# A nanobody against an Enterococcus HTH rpiR-type protein

The target is an HTH rpiR-type domain-containing protein from Enterococcus.

Target sequence, possibly a single domain: MIFQQLEDITKFTFQEQAIAQFITEHPDRLIDLSAKDLANKSFTSPATVVRFCKKLGFKGYPDFQLKYVKEYTKKYERKNLLLSPDLSSIEVSSYVSAVYADTIQETKDLLNKDTLNRVINLLCHAPKIDFYASDINFPRVQSACLKLNNLNIHAQAFNSLNEFYISSSGAANAISFVISHSGKNQTMIDIAYKLRKSNRKTIAITSFLEKDLSLVCNESFYLYFSSNESFSAIQYGLSLEYILDTIYSCLVLKKSK

Starting nanobody, numbered sequentially along the chain: EVQLVESGGGVVQPGGSLRLSCAASGFTFSKNRMYWYRQAAGIERELIASIYPDGFANYVDSVKGRFTISRDNSENTMYLQMNSLRAEDTGLYYCAKTKSDSGSYSSGSYSSYYWGQGTLVTVSS

The two are predicted to dock like this:
């Protein structure tokens, strides 16, 4: 988020661009710099540095610095560990723990409150819930179905297109989830299209960056993962489990009378 | 050879209308889902609408109610009717299709697009 704000130079004066450029060119140096130090290195004033931080939505330089260092440290810790073939088994365990914490927090930040409320309301009135997923995502939705079945909610998982089922059961009023972490799985996109053509309420769980699946569906939840990292399967897998467990837990509360 | 040629861009005042066209050749247009993207200066291309062979159309929220995507399968042409135009609609408008022509399910296939050259829409007083 902060790195993205620094990229939008159209909002900055000449002096503010100098501050943003120094930070972008020396991303590791901000941790050690006071507002005065940053001003000196960017050839501006401490007052300009404070106004820059406030323009970005922070209370001042200490607030900006703290949040920047948290975002930077999180980014560099993950990349450094991924690029080190010398990690011991216990260090790999610590890396996986850090990946889990980051993935949960980022997935939580992608949850839209209004979307979640609308989906939970749909599910509370649905006679059944269908899940469509392939490959590594399919066992995860099967597990979600088992949890829902323990609440006496009819839930079923499919790993392929079944046009007969989709078309011939049109009176069932099922709520259907379609899962594609990449957003590019053509089979899942085709399933979503067929569901929508049959007037089924369809909910995507997919990539934020790829809109093909979410465009077709009525509602969307977004997964967090980095496609450029060695452990992306852990990330989108955990992100999916977090979303499904959030939905399950909401339904537990609705059904706990 | 797949070719997509956009036309109909121009300068228009806020609140005005434009109709974009995309002439398609080199593939079976009537069997392919078609897309409109736009690109504002300094921003990556964004998907704005798509239309299936049967006319099932989908829109992002920022254009819903203002833009209408349509197609004429006999003329291999897709259209974008843009009404109630705003300054933020300014940009280069592209038509697109995926490189997957067959309609067969190909698990694990990397999806990418054929693009037109774009047509410029400018909304300014």
């Amino acid at each position: 988020m902060i790195f993205q704000q620094l990229e939008d130079i159209t909002k900055f004066t000449f002096q503010e661009q100098a501050i943003a450029q120094f930070i972008t060119e020396h991303p590791d140096r901000l941790i050690d710099l006071s507002a005065k130090d940053l001003a000196n290195k960017s050839f501006t004033s401490p007052a300009t540095v404070v106004r820059f931080c406030k323009k970005l939505g922070f209370k001042g330089y200490p607030d900006f610095q703290l949040k920047y260092v948290k975002e930077y440290t999180k980014k560099y810790e993950r990349k450094n560990l991924l690029l080190s073939p010398d990690l011991s088994s216990i260090e790999v365990s610590s890396y996986v723990s850090a990946v889990y914490a980051d993935t949960i927090q980022e997935t939580k930040d992608l949850l839209n409150k209004d979307t979640l409320n609308r989906v939970i309301n749909l599910l509370c009135h649905a006679p059944k819930i269908d899940f469509y997923a392939s490959d590594i995502n399919f066992p995860r939705v099967q597990s979600a179905c088992l949890k829902l079945n323990n609440l006496n909610i009819h839930a079923q998982a499919f790993n392929s297109l079944n046009e007969f089922y989709i078309s011939s059961s049109g009176a069932a009023n099922a709520i259907s989830f379609v899962i594609s972490h990449s957003g590019k799985n053509q089979t899942m996109i085709d399933i979503a299209y067929k569901l929508r053509k049959s007037n089924r309420k369809t909910i995507a769980i997919t990539s934020f960056l790829e809109k093909d699946l979410s465009l077709v569906c009525n509602e969307s939840f977004y997964l967090y993962f980095s496609s450029n990292e060695s452990f992306s399967a852990i990330q989108y897998g955990l992100s999916l489990e977090y979303i499904l467990d959030t939905i399950y837990s909401c339904l537990v509360l609705k059904k706990s009378k | 050879e797949v070719q997509l040629v956009e036309s109909g861009g121009g300068v228009v005042q806020p609140g005005g209308s434009l109709r974009l066209s995309c002439a398609a050749s080199g593939f079976t247009f009537s069997k392919n889902r078609m897309y409109w993207y736009r690109q504002a200066a300094g921003i990556e291309r964004e998907l704005i609408a798509s239309i299936y062979p049967d006319g099932f159309a989908n829109y992002v929220d920022s254009v819903k109610g203002r833009f209408t995507i349509s197609r004429d399968n006999s003329e291999n042409t897709m259209y974008l009717q843009m009404n109630s135009l705003r300054a933020e609609d300014t940009g280069l408008y592209y038509c697109a299709k995926t490189k997957s022509d067959s309609g067969s399910y190909s698990s694990g296939s990397y999806s990418s697009y054929y693009w037109g050259q774009g047509t410029l829409v400018t909304v300014s007083s």

All structures and mutational effects described here are computed predictions, not measurements.

## CDR2 and the helical face

The first step, Asn58→Val/Ser112→Glu, is predicted to leave the nanobody about as able to bind as before. In CDR2, Asn58 rests against the target's Leu215 and Val216. Valine seems a natural partner for that hydrophobic pair, but the pose shifts and it reaches only Leu215. Position 112, in CDR3, has no stable contact either way. The binder's Ser109 and Ser111 gain hydrogen bonds to target Gln186 without net benefit, so the starting design remains the reference, the best design so far.

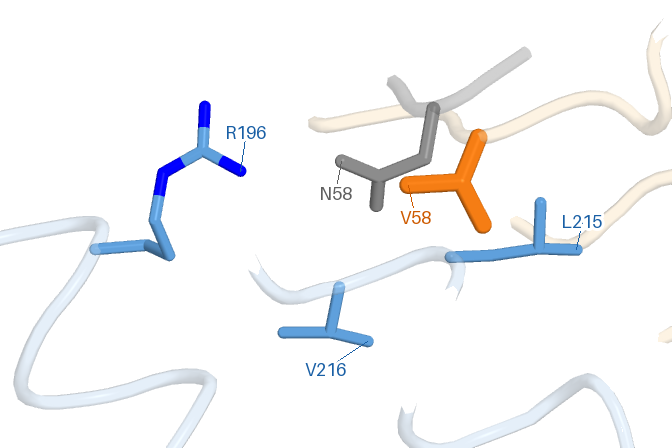
Asn58→Val beside target Arg196, Leu215 and Val216, with the old side chain gray, the new one orange and target residues blue. Only one of the repeated predictions is pictured each time, with dashes for its possible hydrogen bonds; the text counts only contacts that most of the models share.

Tyr52→Phe/Phe56→Met/Tyr105→Asn is a probable wash for predicted binding. In a shifted pose, Phe52 keeps target Tyr193 and adds Val216, while Met56 keeps Tyr193 but gives up Arg196. In CDR3, position 105 trades target Thr187 for His181. These exchanges may simply cancel, and none is kept.

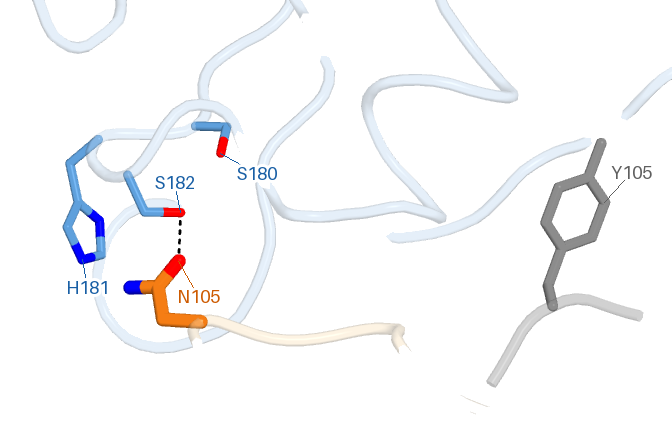
Tyr105→Asn near target Ser180, His181 and Ser182, with the old binder laid onto the new pose.

For Tyr52→Trp/Tyr105→Gln/Tyr110→Asp, the computed verdict is a gain. The pose moves, and the larger ring of Trp52 spans target Ile189 as well as Tyr193. Gln105 loses the tyrosine's contact with target Thr187. Where Tyr110 only grazed target Lys184, Asp110 lies against it and hydrogen-bonds to Ser182. Broader hydrophobic cover and an acid beside a lysine could both help, though this step cannot separate them. The triple mutant becomes the reference.

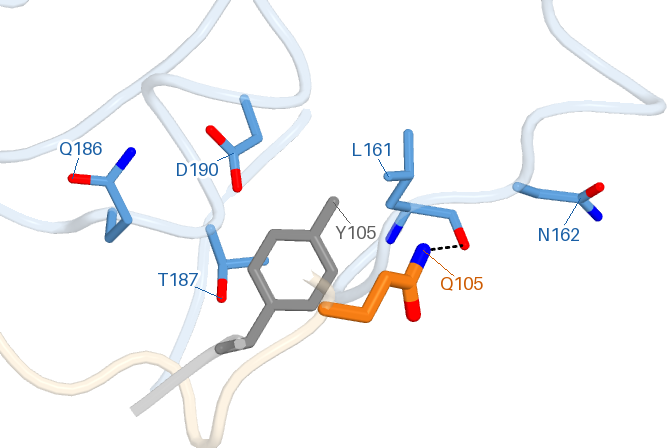
Tyr105→Gln with target Leu161, Asn162, Gln186, Thr187 and Asp190.

## CDR3 and the target's loops

Introduce Ser106→Trp/Gly108→Glu and you get no real shift in predicted binding. The old residues scarcely engage the target. In the altered pose, Trp106 lies on target Ser134, Asn159 and Ser160, and Glu108 hydrogen-bonds to Ser180, Ser182, Asn185 and the His181 backbone. Meanwhile, the binder's Arg33 swaps its salt bridge with target Asp212 for one with Asp190, also reaching Gln186 and Ile189. The contacts do not explain why so much new interaction buys nothing. The reference stays.

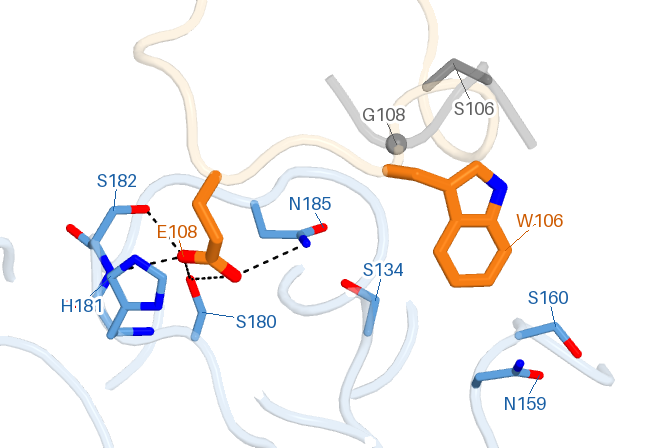
Gly108→Glu and Ser106→Trp among target Ser134, Asn159, Ser160, Ser180, His181, Ser182 and Asn185, with the old binder laid onto the new pose.

Next to the reference, Trp52→Tyr/Asn58→Ala/Gln105→Tyr is expected to bind worse. Tyr52 holds target Tyr193 but lets go of Ile189. Ala58 still touches target Leu215, but a methyl group cannot replace asparagine's hydrogen bond to that residue's backbone. Tyr105 settles against target Leu161 and Thr187, which apparently does not offset the thinner CDR2 contact. These mutations are dropped.

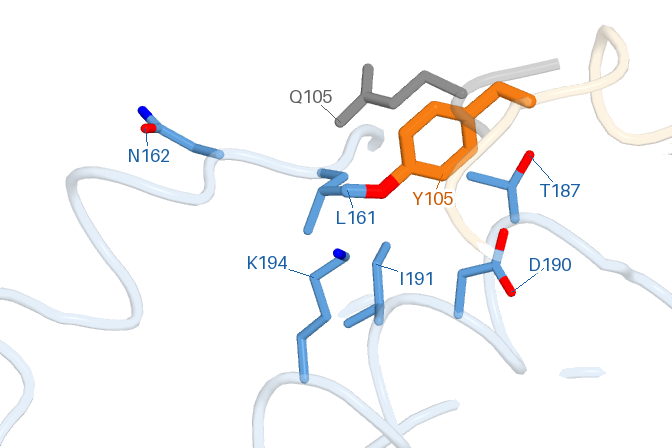
Gln105→Tyr with nearby target residues, including Leu161, Thr187 and Asp190.

## Charged positions around the interface

The binder bearing Asp54→Trp/Ser109→Trp/Tyr113→His is predicted to stick far worse than the reference. Asp54 had a hydrogen bond to target Tyr193 and a salt bridge with Lys197. Ser109 only brushed target Lys184 and Asn185, as Tyr113 did Glu210 and Asp212. The variant cannot be placed reliably, so there are no new contacts to read. Losing the carboxylate is my first suspect, though two added tryptophans may also be hard to accommodate.

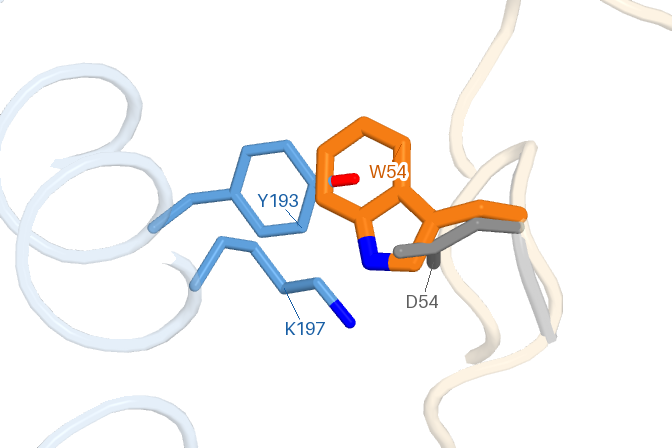
Asp54→Trp beside target Tyr193 and Lys197, with the variant laid onto the reference pose.

Asn58→Glu/Asp110→Tyr is expected to leave the nanobody much less able to bind. In the reference, Asn58 hydrogen-bonds to the backbone of target Leu215, and Asp110 engages target Ser182 and Lys184. The variant's orientation is uncertain. Glutamate would bring a charge to a hydrophobic patch, and tyrosine removes the acid beside Lys184; either or both could be responsible.

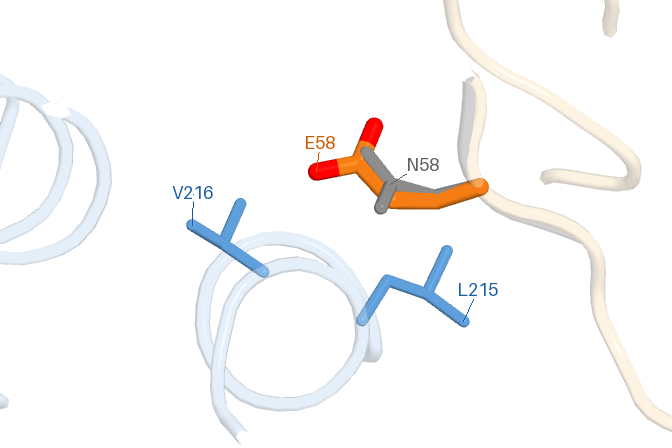
Asn58→Glu beside target Leu215 and Val216, with the variant laid onto the reference pose.

Arg33→Met/Ser102→Asp/Ser106→Arg comes out as a probable severe impairment in modelled binding. Again, no trustworthy complex emerges. Methionine cannot supply the salt bridge that Arg33, in CDR1, made to target Asp212. Ser102 sat at the edge of target Asp190, so an aspartate there might be repelled, while Ser106 had no consistent partner. Poorer charge matching is plausible, but no single mutation can be blamed. The reference is unchanged.

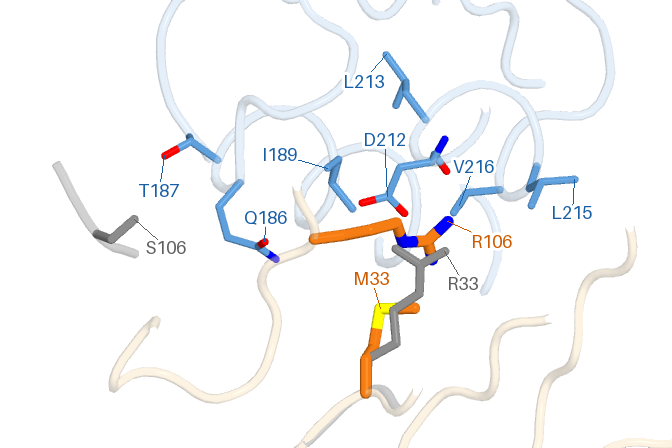
Ser106→Arg and Arg33→Met with target residues including Gln186, Thr187 and Asp212, the variant laid onto the reference pose.

## Position 58 and the start of CDR3

With Asn58→Val/Ser100→Tyr, the predicted verdict is a gain. Val58 gives up the hydrogen bond to the target's backbone but covers both Leu215 and Val216, a good chemical match. Ser100 had skimmed target Gln186, Tyr100 finds no lasting partner, and the binder's Phe56 loses target Arg196. The contacts explain this only partly, especially since Val58 brought no benefit in the first step, in different company. Both mutations enter the reference.

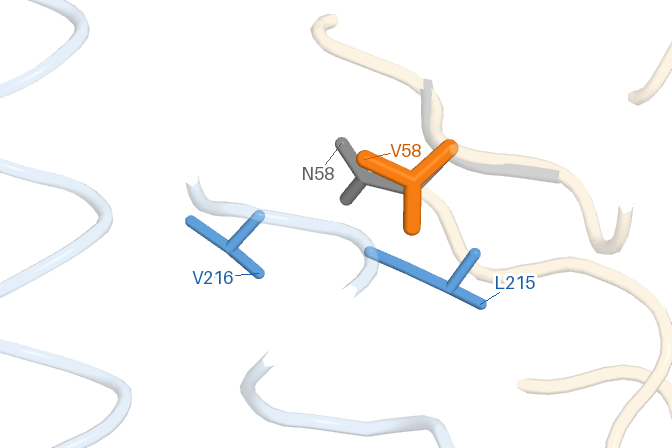
Asn58→Val against target Leu215 and Val216, with the old binder laid onto the new pose.

Make the reversions Trp52→Tyr/Tyr100→Ser/Gln105→Tyr and you get a steep decline in predicted binding. In the current reference, Trp52 sits on target Tyr193 and Val216, the Gln105 backbone hydrogen-bonds to target Thr187, and Tyr100 has no fixed contact. The variant has no dependable placement. A smaller ring at 52 and a differently shaped CDR3 may both contribute, and keeping Val58 and Asp110 is evidently not enough.

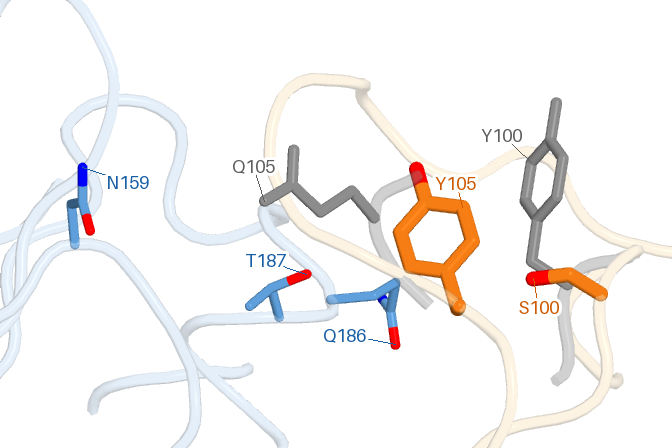
Gln105→Tyr and Tyr100→Ser near target Asn159, Gln186 and Thr187, with the variant laid onto the reference pose.

Compared with the reference, Asp101→Glu/Ser102→Val is modelled to bind better. Locally there is little to show for it: neither acid at 101 holds the target, and Val102 exchanges serine's hydrogen bond to target Asp190 for glancing contact with Asp190, Tyr193 and Lys194. But the pose shifts. Tyr100 now lies against target Asp190, the Gly108 backbone bonds to target Thr187, and Asp110 recovers its bond to target Ser182. I read this as an indirect effect that seats CDR3 better. The pair is carried forward.

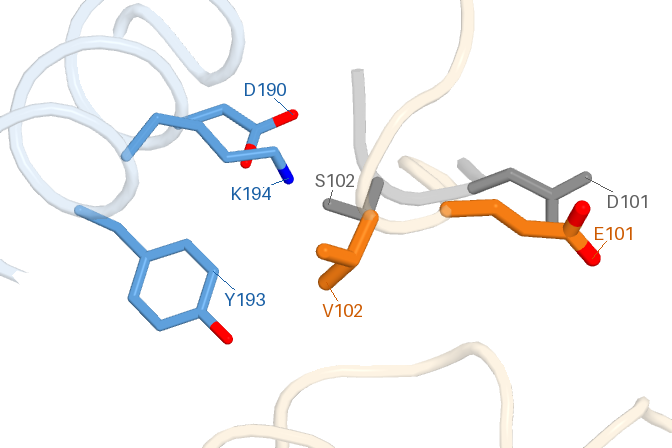
Ser102→Val and Asp101→Glu with target Asp190, Tyr193 and Lys194.

## The aromatics facing target Asp190 and Tyr193

A binder carrying Trp52→Tyr/Tyr100→Arg is predicted to hold the target far less well than the reference. Tyr52 retains target Tyr193 but loses Val216. Tyr100 had stretched across target Gln186, Thr187 and Asp190, hydrogen-bonding to the last. Arg100 keeps Gln186 and forms a salt bridge with Asp190, yet target Thr187 loses both this side chain and its bond to the binder's Gly108. Charge pairing seems unable to make up for the lost packing.

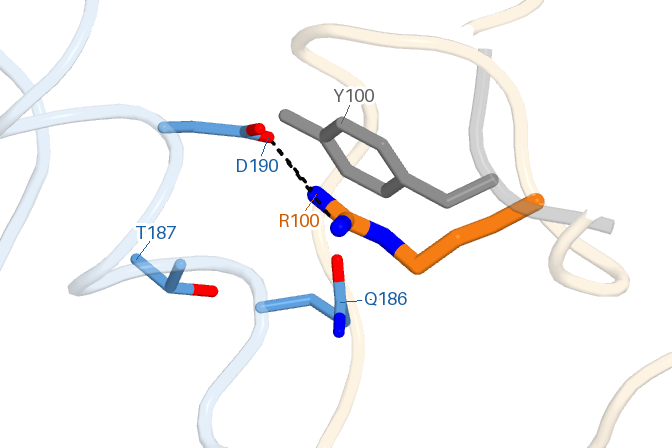
Tyr100→Arg beside target Gln186, Thr187 and Asp190, with the old binder laid onto the new pose.

Trp52→Tyr/Val102→Ser is expected to leave the binder less able to bind. This time Tyr52 reaches both target Tyr193 and Val216, as tryptophan did. Ser102 regains its hydrogen bond to target Asp190, but the backbone of the binder's Gly103 loses its own bond to that residue. Serine may compete with the backbone for the carboxylate, which valine cannot do, and the smaller ring at 52 may also cost something.

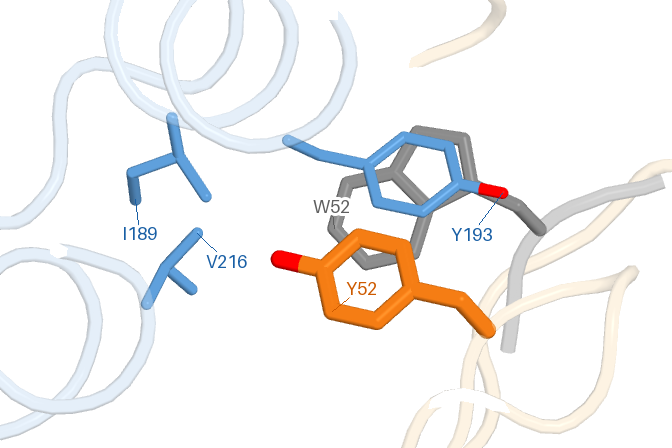
Trp52→Tyr against target Ile189, Tyr193 and Val216.

Trp52→Tyr/Tyr100→Ser is a probable large impairment in the prediction. Tyr52 loses target Val216, and Ser100 keeps none of the tyrosine's contacts. Asp110 also loses a hydrogen bond to the backbone of target Asn185. New contacts from binder Ala40 to target Phe14, and between the backbones of binder Ser111 and target Lys184, do not compensate. This step and the previous two share Trp52→Tyr, and those that also replace Tyr100 fall further, suggesting that its ring matters in this pose.

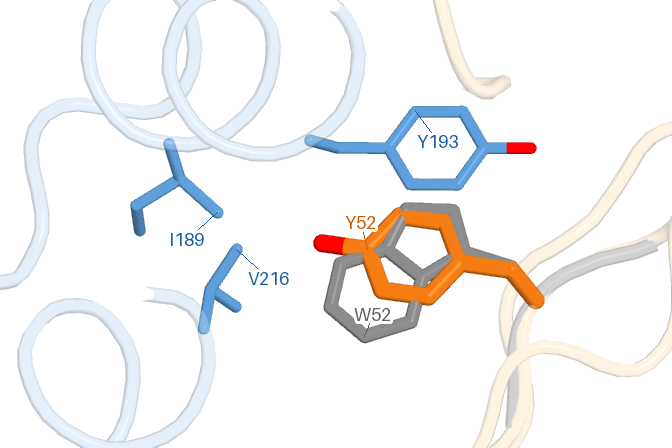
Trp52→Tyr near target Ile189, Tyr193 and Val216, with the old binder laid onto the new pose.

For Tyr35→Asn/Trp52→Phe/Phe56→Val, the computed verdict is a heavy loss. Phe52 still meets target Tyr193 and Val216. However, Asn35 in CDR1 lacks the tyrosine's hydrogen bond to target Asp212, and Val56 no longer reaches Tyr193. The pose shifts, bringing the binder's Arg33 to target Gln186 and its Leu47 and Val60 to target Lys211, while Tyr100 and Gly103 release target Asp190. Shortening side chains in CDR1 and CDR2 thus appears to unseat CDR3 as well.

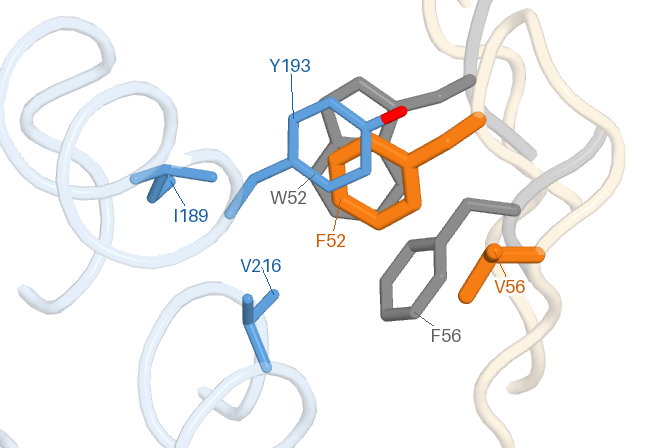
Trp52→Phe and Phe56→Val with target Ile189, Tyr193 and Val216.

## The whole interface

The best design carries Tyr52→Trp/Asn58→Val/Ser100→Tyr/Asp101→Glu/Ser102→Val/Tyr105→Gln/Tyr110→Asp. It is predicted to bind far better than the start, with moderate confidence in the modelled interface.

Final sequence: EVQLVESGGGVVQPGGSLRLSCAASGFTFSKNRMYWYRQAAGIERELIASIWPDGFAVYVDSVKGRFTISRDNSENTMYLQMNSLRAEDTGLYYCAKTKYEVGSQSSGSDSSYYWGQGTLVTVSS

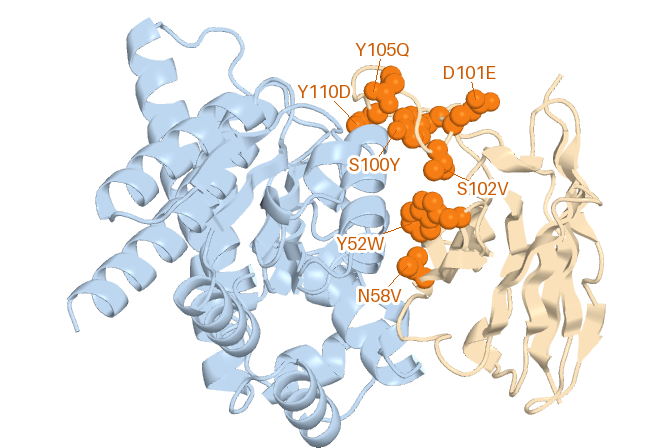
The final complex, with the target pale blue, the binder pale orange and side chains that differ from the start as orange spheres.

On the target's helical face, the predictions favor hydrophobic cover from CDR2: tryptophan at 52 over Tyr193 and Val216, phenylalanine at 56 on Tyr193, and valine at 58 on Leu215. Every variant that gives up Trp52 fares worse, although it is never changed alone. Around this patch they favor retaining polar partners, with Asp54 facing target Tyr193 and Lys197, and Arg33 and Tyr35 facing target Asp212, which framework Leu47 also touches.

In CDR3, they favor tyrosine at 100 across target Gln186, Thr187 and Asp190, and a small acid at 110 beside target Ser182, Lys184 and Asn185. Glu101 and the nonpolar Val102 together appear to support a loop whose backbone bonds to target Asp190 through Gly103 and to Thr187 through Gly108.

They disfavor combinations that remove the salt bridges, put an acid at 58 or 102, or shrink the aromatics of the final interface. Since every step changes several residues, these preferences are best trusted as a set.